Antibody Fv design against a Streptococcus suis regulatory protein

The antibody covers a surface of helices and adjoining loops on a regulatory protein from Streptococcus suis, where hydrophobic side chains lie among charged and polar ones.

Target sequence: MNHLIVREHNSLFKIMFQDIFYISTDQENPRILNIITSDHVYRKYGSLKDIEIEAFLTFTRCHRKFLVNLEKVLSIDKQNRKLIFKNKNIRSIECSRRNFKKVEQIWDSI

Starting Fv: VH: DVQLQQSGAELVRPGASVKLSCKASGYTGLDLIIHWVKQTPVHGLEWIGAINVNEGFVAYSQKFKGKATKTADKSSSTAYMELRSLTSEDSAVYYCTIPPRFGSGFGYWGQGTLVTVSS VL: DIVMTQSPKSMSMSVGERVTLSCKASENIYNKLSWYQQKPEQSPKLLIYGASNRHTGVPDRFTGSGSATDFTLTLSSVQAEDLADYYCGQNFSDTYTFGAGTKLELK

This is the structural model for those sequences.
Amino acid sequence: MNHLIVREHNSLFKIMFQDIFYISTDQENPRILNIITSDHVYRKYGSLKDIEIEAFLTFTRCHRKFLVNLEKVLSIDKQNRKLIFKNKNIRSIECSRRNFKKVEQIWDSI
Amino acid sequence: DVQLQQSGAELVRPGASVKLSCKASGYTGLDLIIHWVKQTPVHGLEWIGAINVNEGFVAYSQKFKGKATKTADKSSSTAYMELRSLTSEDSAVYYCTIPPRFGSGFGYWGQGTLVTVSS
Amino acid sequence: DIVMTQSPKSMSMSVGERVTLSCKASENIYNKLSWYQQKPEQSPKLLIYGASNRHTGVPDRFTGSGSATDFTLTLSSVQAEDLADYYCGQNFSDTYTFGAGTKLELK
């Protein structure tokens, strides 16, 4: 598997993993996932846990609300535990304290 | 240094199952993700799948779903792959492999396990 | 699945000759390509990752180049110990695939 299928209205979209910066739970509806790409935010029903299990070769859990593609990360702000993306239009996201060491180690090795 | 030690050669009959092992040593600090690769003269190198030994997450090549089952023992840093319903098409050398510490690709390889399925 | 096509299937060379091996991907894999060397009765050995980066201990005569779909491995001066099969493999998708290989033989 190298993509997600997202339904928006009457259209299906194939979203390649390499185009995804991160996936988050929606603040208003936790059963909805926001899929962040450079030009659009897609929304689908699902769970971060299911994607984490199915796509563990691409995405890393950095927070209870976030799965991140660490290859998209330009820098890590260690003071605030934030991941800063290679695309400046993509908002930085926070790592939890629990996950931060693992995230740093993976990012440093890739 | 990271080393991958695989279980010994297997000679088995059609229809049987076999369980191969791959033990990692010298690997520290990261989740251990062990990949499996099949090699035959006819098909060359074929990726079978991977297991995250720490979390138990598994990935499969579509071709090998239903043929191969991957498990792991985190405490011994050992991955297992069971091949079921063996046929002559399953005769191959099976490798385990992991990425290098820095970079990508497959940097450390086990010595390989020869599986021979004979009637 | 992403199909990796290698050419030639085999070639015979003399020591000191320049060798160029080709690997083509069926779709854009960016720079997510590795080259492997395999000698008889041995496991594969990583030579190049990320299309152009030599793995630790790999001699300077091995050079990887290319991007997107077209990749090459160049040996600037073939040595006797370079007799082997050479494979490319992509790690762009979460279903990794390899080329069929190129056999390098010495005359």

Numbering is sequential along each chain; antibody residues are marked VH or VL, and unmarked residues belong to the target. At the start, VH Ile33, VH Trp47 and VH CDR2 cover Phe56 and Leu57. VH CDR1 and CDR3 meet the helix bearing Gln105, Ile106 and Ser109, while VL reaches Met1, Asn2, Gln18 and Glu71. All structures are modeled, and every verdict on binding is a prediction drawn from them rather than a measurement.

1. The combination of VH p.Leu30Ser, VH p.Ile51Tyr and VL p.Lys32Asn is strongly disfavored by the calculation relative to the starting Fv. It removes a leucine lying against Gln105 and Ile106, enlarges a residue that grazes Phe56, and gives up a salt bridge to Glu71. The candidate cannot be reliably placed on the target, so the cause is unresolved.

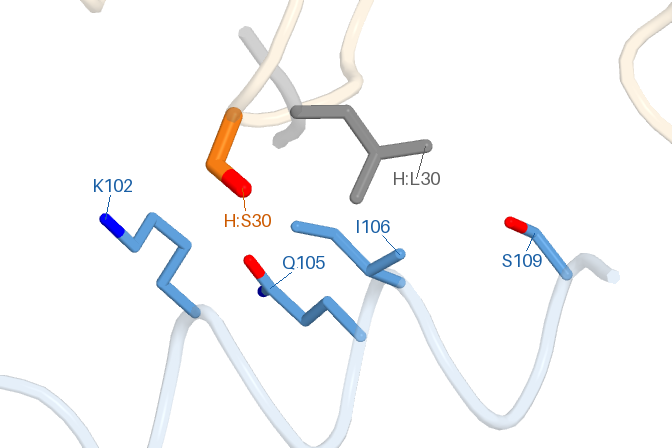
VH p.Leu30Ser is overlaid on the earlier pose near Gln105 and Ile106, with the old side chain gray, the new one orange and target residues blue. Throughout, dashed lines are the polar contacts of just the one model drawn; the text follows the consensus of the predictions, so the two can differ.

2. The calculation also strongly disfavors VH p.Phe57Gly with VL p.Tyr30Phe and VL p.Phe92Lys. Glycine deletes the CDR2 ring that covers Glu52, Ile53 and Phe56, and both VL substitutions alter aromatic residues near Gln18. Lost packing is a plausible cause, but no dependable model of this complex emerges.

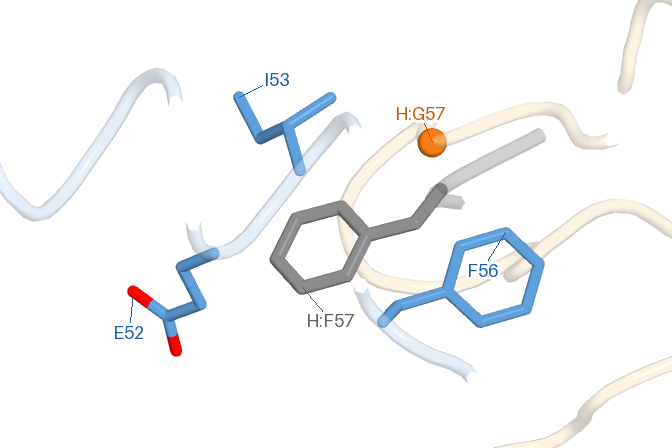
VH p.Phe57Gly is shown with Glu52, Ile53 and Phe56.

3. Alone, VH p.Asp31Tyr is strongly favored and becomes the running best. The CDR1 aspartate only brushes Lys102, whereas tyrosine rests against Lys102 and Ile106, probably because its ring suits their hydrocarbon surfaces. The pose also shifts: VH Leu30 gains contact with Lys101 and a backbone hydrogen bond to Gln105, and VH Phe102 reaches Glu71.

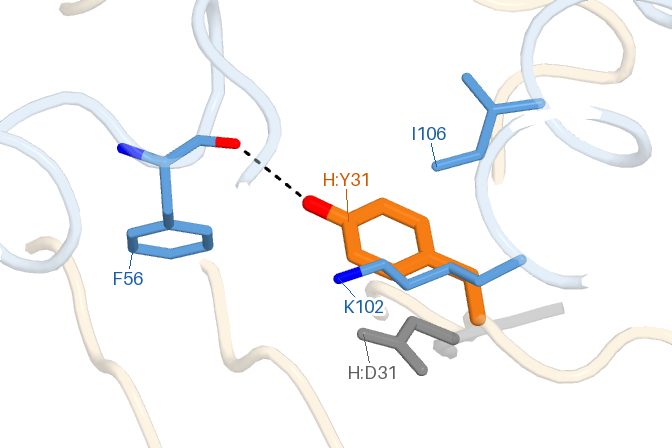
VH p.Asp31Tyr is shown with Phe56, Lys102 and Ile106.

4. A candidate carrying VH p.Gly29Leu, VH p.Gly103Arg and VL p.Asp94Thr is favored, and all three substitutions are kept. Where glycine hardly reached Glu71, the CDR3 arginine lies against it and forms a salt bridge, a likely but unisolated source of the gain. VL Thr94 retains hydrogen bonding to the Met1 backbone and contact with Leu57, but lacks the aspartate's bond to Thr58. VH Leu29, like glycine, merely grazes Gln105.

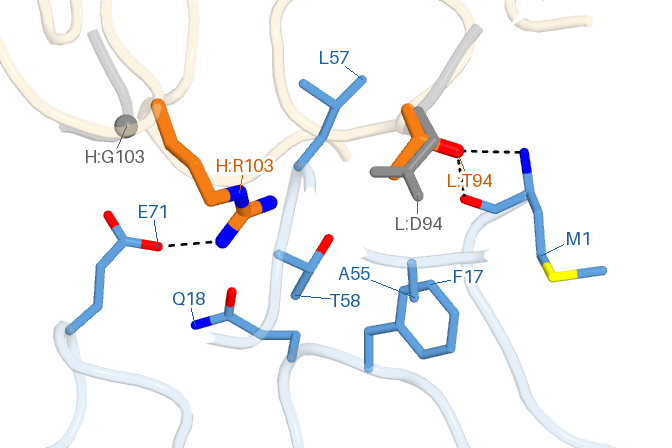
VL p.Asp94Thr and VH p.Gly103Arg appear with Met1, Leu57, Thr58 and Glu71.

5. VH p.Phe57Arg is disfavored by a wide margin. Arginine still meets Glu52, Ile53 and Phe56 and adds a salt bridge to Glu52, but loses Lys49. Meanwhile VH Glu55 pairs with Lys102 and approaches the like-charged Glu52. The new ion pairs apparently cannot replace a flat ring on this partly hydrophobic patch.

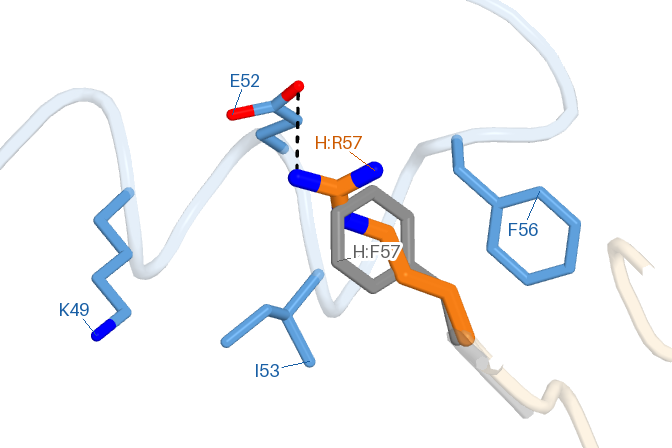
VH p.Phe57Arg is shown with Lys49, Glu52, Ile53 and Phe56.

6. Together, VH p.Leu29Tyr, VH p.Asn52Ile and VL p.Phe92Ser are strongly disfavored. Tyrosine gains packing against Gln105 and Ser109, and isoleucine keeps the asparagine's contact with Phe56. However, serine gives up Gln18, VL Thr94 leaves Leu57, and VH Glu55 nears Glu52. These costs may outweigh the gains, though no single substitution can be blamed.

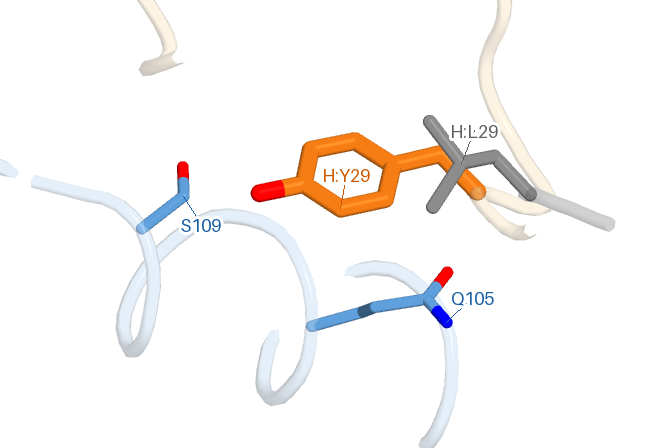
VH p.Leu29Tyr appears with Gln105 and Ser109.

7. The calculation favors VH p.Val58Ala with VH p.Pro99Ala and VL p.Tyr30Val, making this the running best. VH position 58 stays marginal to Phe56, VH position 99 has no stable target contact before or after, and VL position 30 loses its packing on Gln18. VH Leu30 gains packing against Gln105, but the contacts do not clearly explain the improvement.

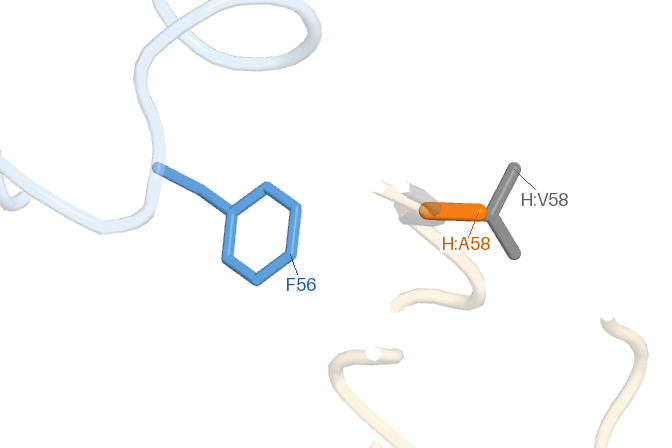
VH p.Val58Ala is shown with Phe56.

8. Combining VH p.Leu29Asn, VH p.Phe57Ile and VH p.Phe102Tyr gives a strongly disfavored candidate. Asparagine remains peripheral at Gln105, while isoleucine loses Lys49. Tyrosine keeps most of the CDR3 phenylalanine's contacts and hydrogen bonds to the Thr58 backbone, but neighboring VH Arg103 loses its bond to Thr58 and its packing on Glu71. Either phenylalanine replacement could be costly.

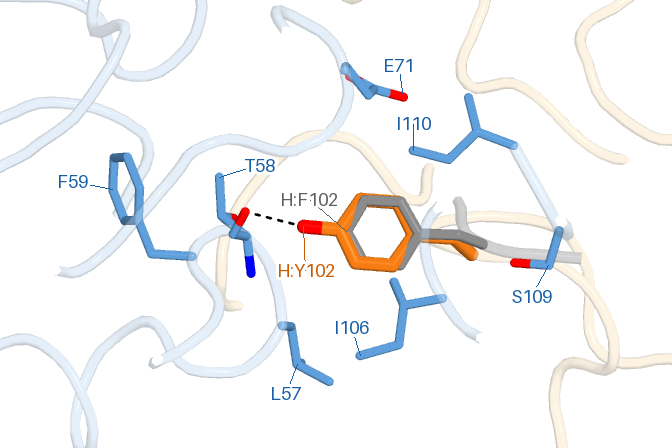
VH p.Phe102Tyr appears with Thr58, Glu71, Ile106, Ser109 and Ile110.

9. By itself, VH p.Phe102Thr is disfavored. Phenylalanine spans Thr58, Glu71, Ile106 and Ile110, with a backbone hydrogen bond to Ser109; threonine only skims Glu71. VH Arg101 picks up contact with Ile110, but this seems insufficient to replace the large hydrophobic side chain.

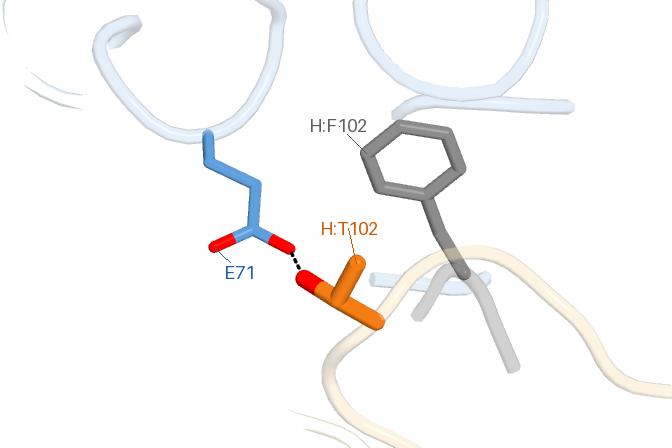
VH p.Phe102Thr is shown near Glu71, with the old binder overlaid on the new pose.

10. With VH p.Phe57Tyr, the prediction is essentially unchanged, and the running best keeps phenylalanine. The ring still covers Glu52, Ile53 and Phe56, and tyrosine hydrogen bonds to Lys49 and Glu52. Such bonds may bring little net benefit because they replace bonds to water.

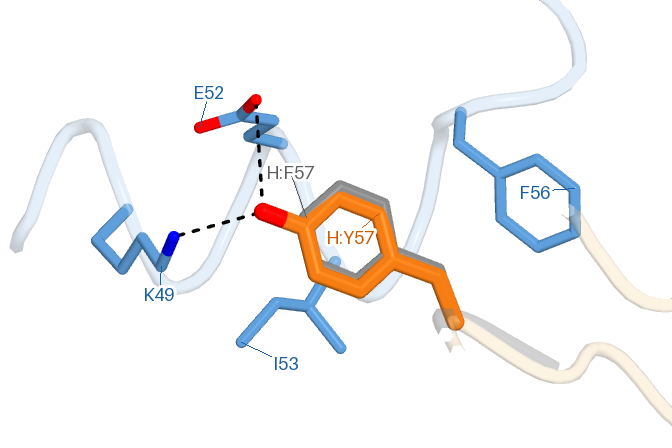
VH p.Phe57Tyr is shown with Lys49, Glu52, Ile53 and Phe56.

11. The set VH p.Leu30Gln, VH p.Arg101Gln and VH p.Arg103Tyr is heavily disfavored. VH Gln30 keeps Lys101 but loses Lys102 and Gln105, and VH Gln101 leaves Ser109. VH Tyr103 lacks the bond to Thr58 and scarcely reaches Glu71. Thinner contact in both loops, with less positive charge near Glu71, probably contributes.

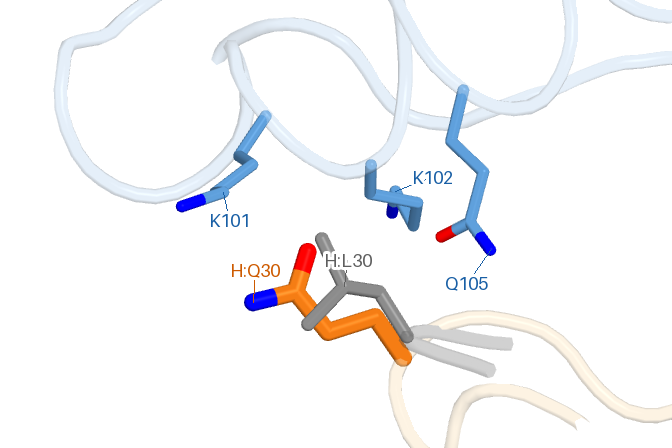
VH p.Leu30Gln appears with Lys101, Lys102 and Gln105.

12. The calculation disfavors VH p.Phe57Leu. Leucine holds Glu52 and Phe56 but loses Lys49 and Ile53, and VH Glu55 again approaches Glu52. Hydrophobicity alone appears inadequate here without the breadth of an aromatic ring.

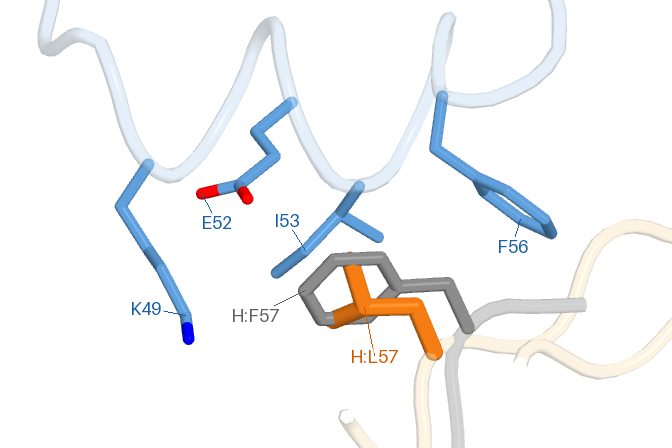
VH p.Phe57Leu is shown with Lys49, Glu52, Ile53 and Phe56.

13. A candidate with VH p.Leu29Ser, VH p.Leu30Asn and VL p.Tyr96Asn is neither favored nor disfavored, and is not kept. VH Asn30 gives up the leucine's packing along Lys101, Lys102 and Gln105, and VL Asn96 loses a glancing contact with Leu57. VH Ser29 gains a hydrogen bond to Gln105, and VH Phe102 reaches Leu57. Either these compensate, or VH Leu30 matters less than its contacts suggest.

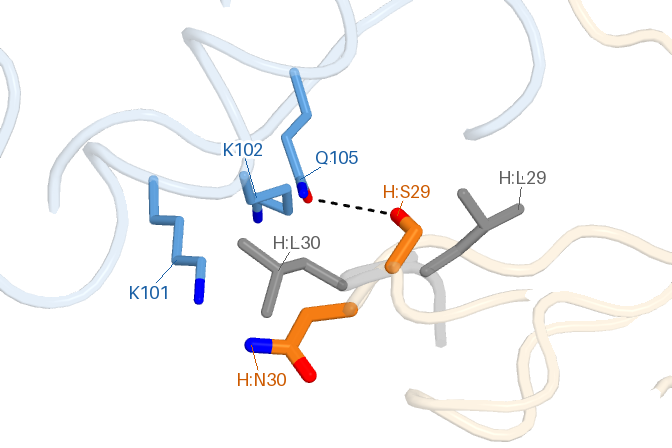
VH p.Leu30Asn and VH p.Leu29Ser appear with Lys101, Lys102 and Gln105.

14. Jointly, VH p.Tyr31Asp, VH p.Phe57Tyr and VH p.Arg103Pro are disfavored. Aspartate still meets Lys102 and Ile106, but proline abandons Thr58 and Glu71, and VH Phe102 loses Ile106 and its bond to Ser109. VH Tyr57 repeats the contacts it made when neutral alone, so the other two substitutions are the likelier causes.

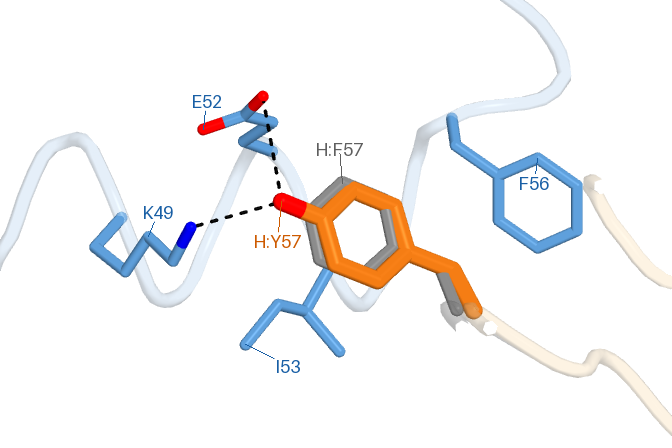
VH p.Phe57Tyr appears with Lys49, Glu52, Ile53 and Phe56.

15. VH p.Leu29Phe, VH p.Ala50Trp and VH p.Phe102Asp are together strongly disfavored. No trustworthy pose results, so explanations rest on the old contacts. Aspartate would put negative charge beside Glu71, Ile106 and Ile110, and tryptophan might crowd Phe56 and Leu57, which alanine only grazes. Phenylalanine replaces a leucine peripheral to Gln105.

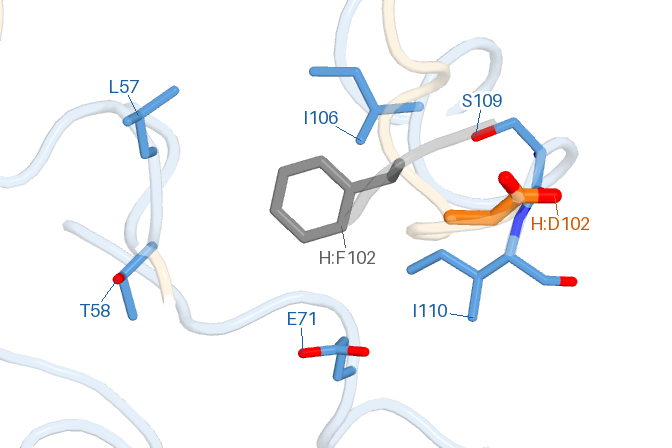
VH p.Phe102Asp is overlaid on the earlier pose near Thr58, Glu71, Ile106 and Ile110.

Candidate 7, which includes the substitutions of candidates 3 and 4, is the best overall. It is strongly favored over the starting Fv, and its interface is modeled with confidence.

Final Fv: VH: DVQLQQSGAELVRPGASVKLSCKASGYTLLYLIIHWVKQTPVHGLEWIGAINVNEGFAAYSQKFKGKATKTADKSSSTAYMELRSLTSEDSAVYYCTIAPRFRSGFGYWGQGTLVTVSS VL: DIVMTQSPKSMSMSVGERVTLSCKASENIVNKLSWYQQKPEQSPKLLIYGASNRHTGVPDRFTGSGSATDFTLTLSSVQAEDLADYYCGQNFSTTYTFGAGTKLELK

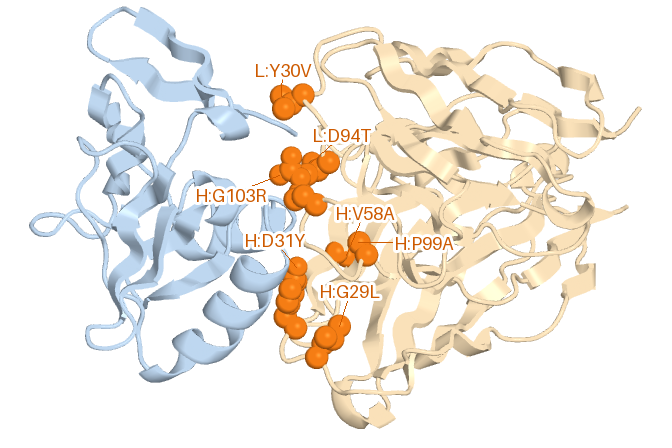
The final complex shows the target in pale blue, the binder in pale orange and side chains that differ from the start as orange spheres.

The predictions favor aromatic side chains at three positions: tyrosine at VH 31 against Lys102 and Ile106, phenylalanine or tyrosine at VH 57 across Glu52, Ile53 and Phe56, and phenylalanine at VH 102 against Ile106 and Ile110. VH Ile33 and VH Trp47, never varied, help cover Phe56 and Leu57. Positive residues near Glu71 (VH Arg103 and VL Lys32) and VL Phe92 against Gln18 also appear useful, although that evidence comes only from combined substitutions. VH positions 29 and 30 can accept some polar replacements together. The calculation argues against replacing the rings at VH 57 and VH 102 with smaller or charged side chains, and an added hydrogen bond or salt bridge does not by itself ensure better predicted binding.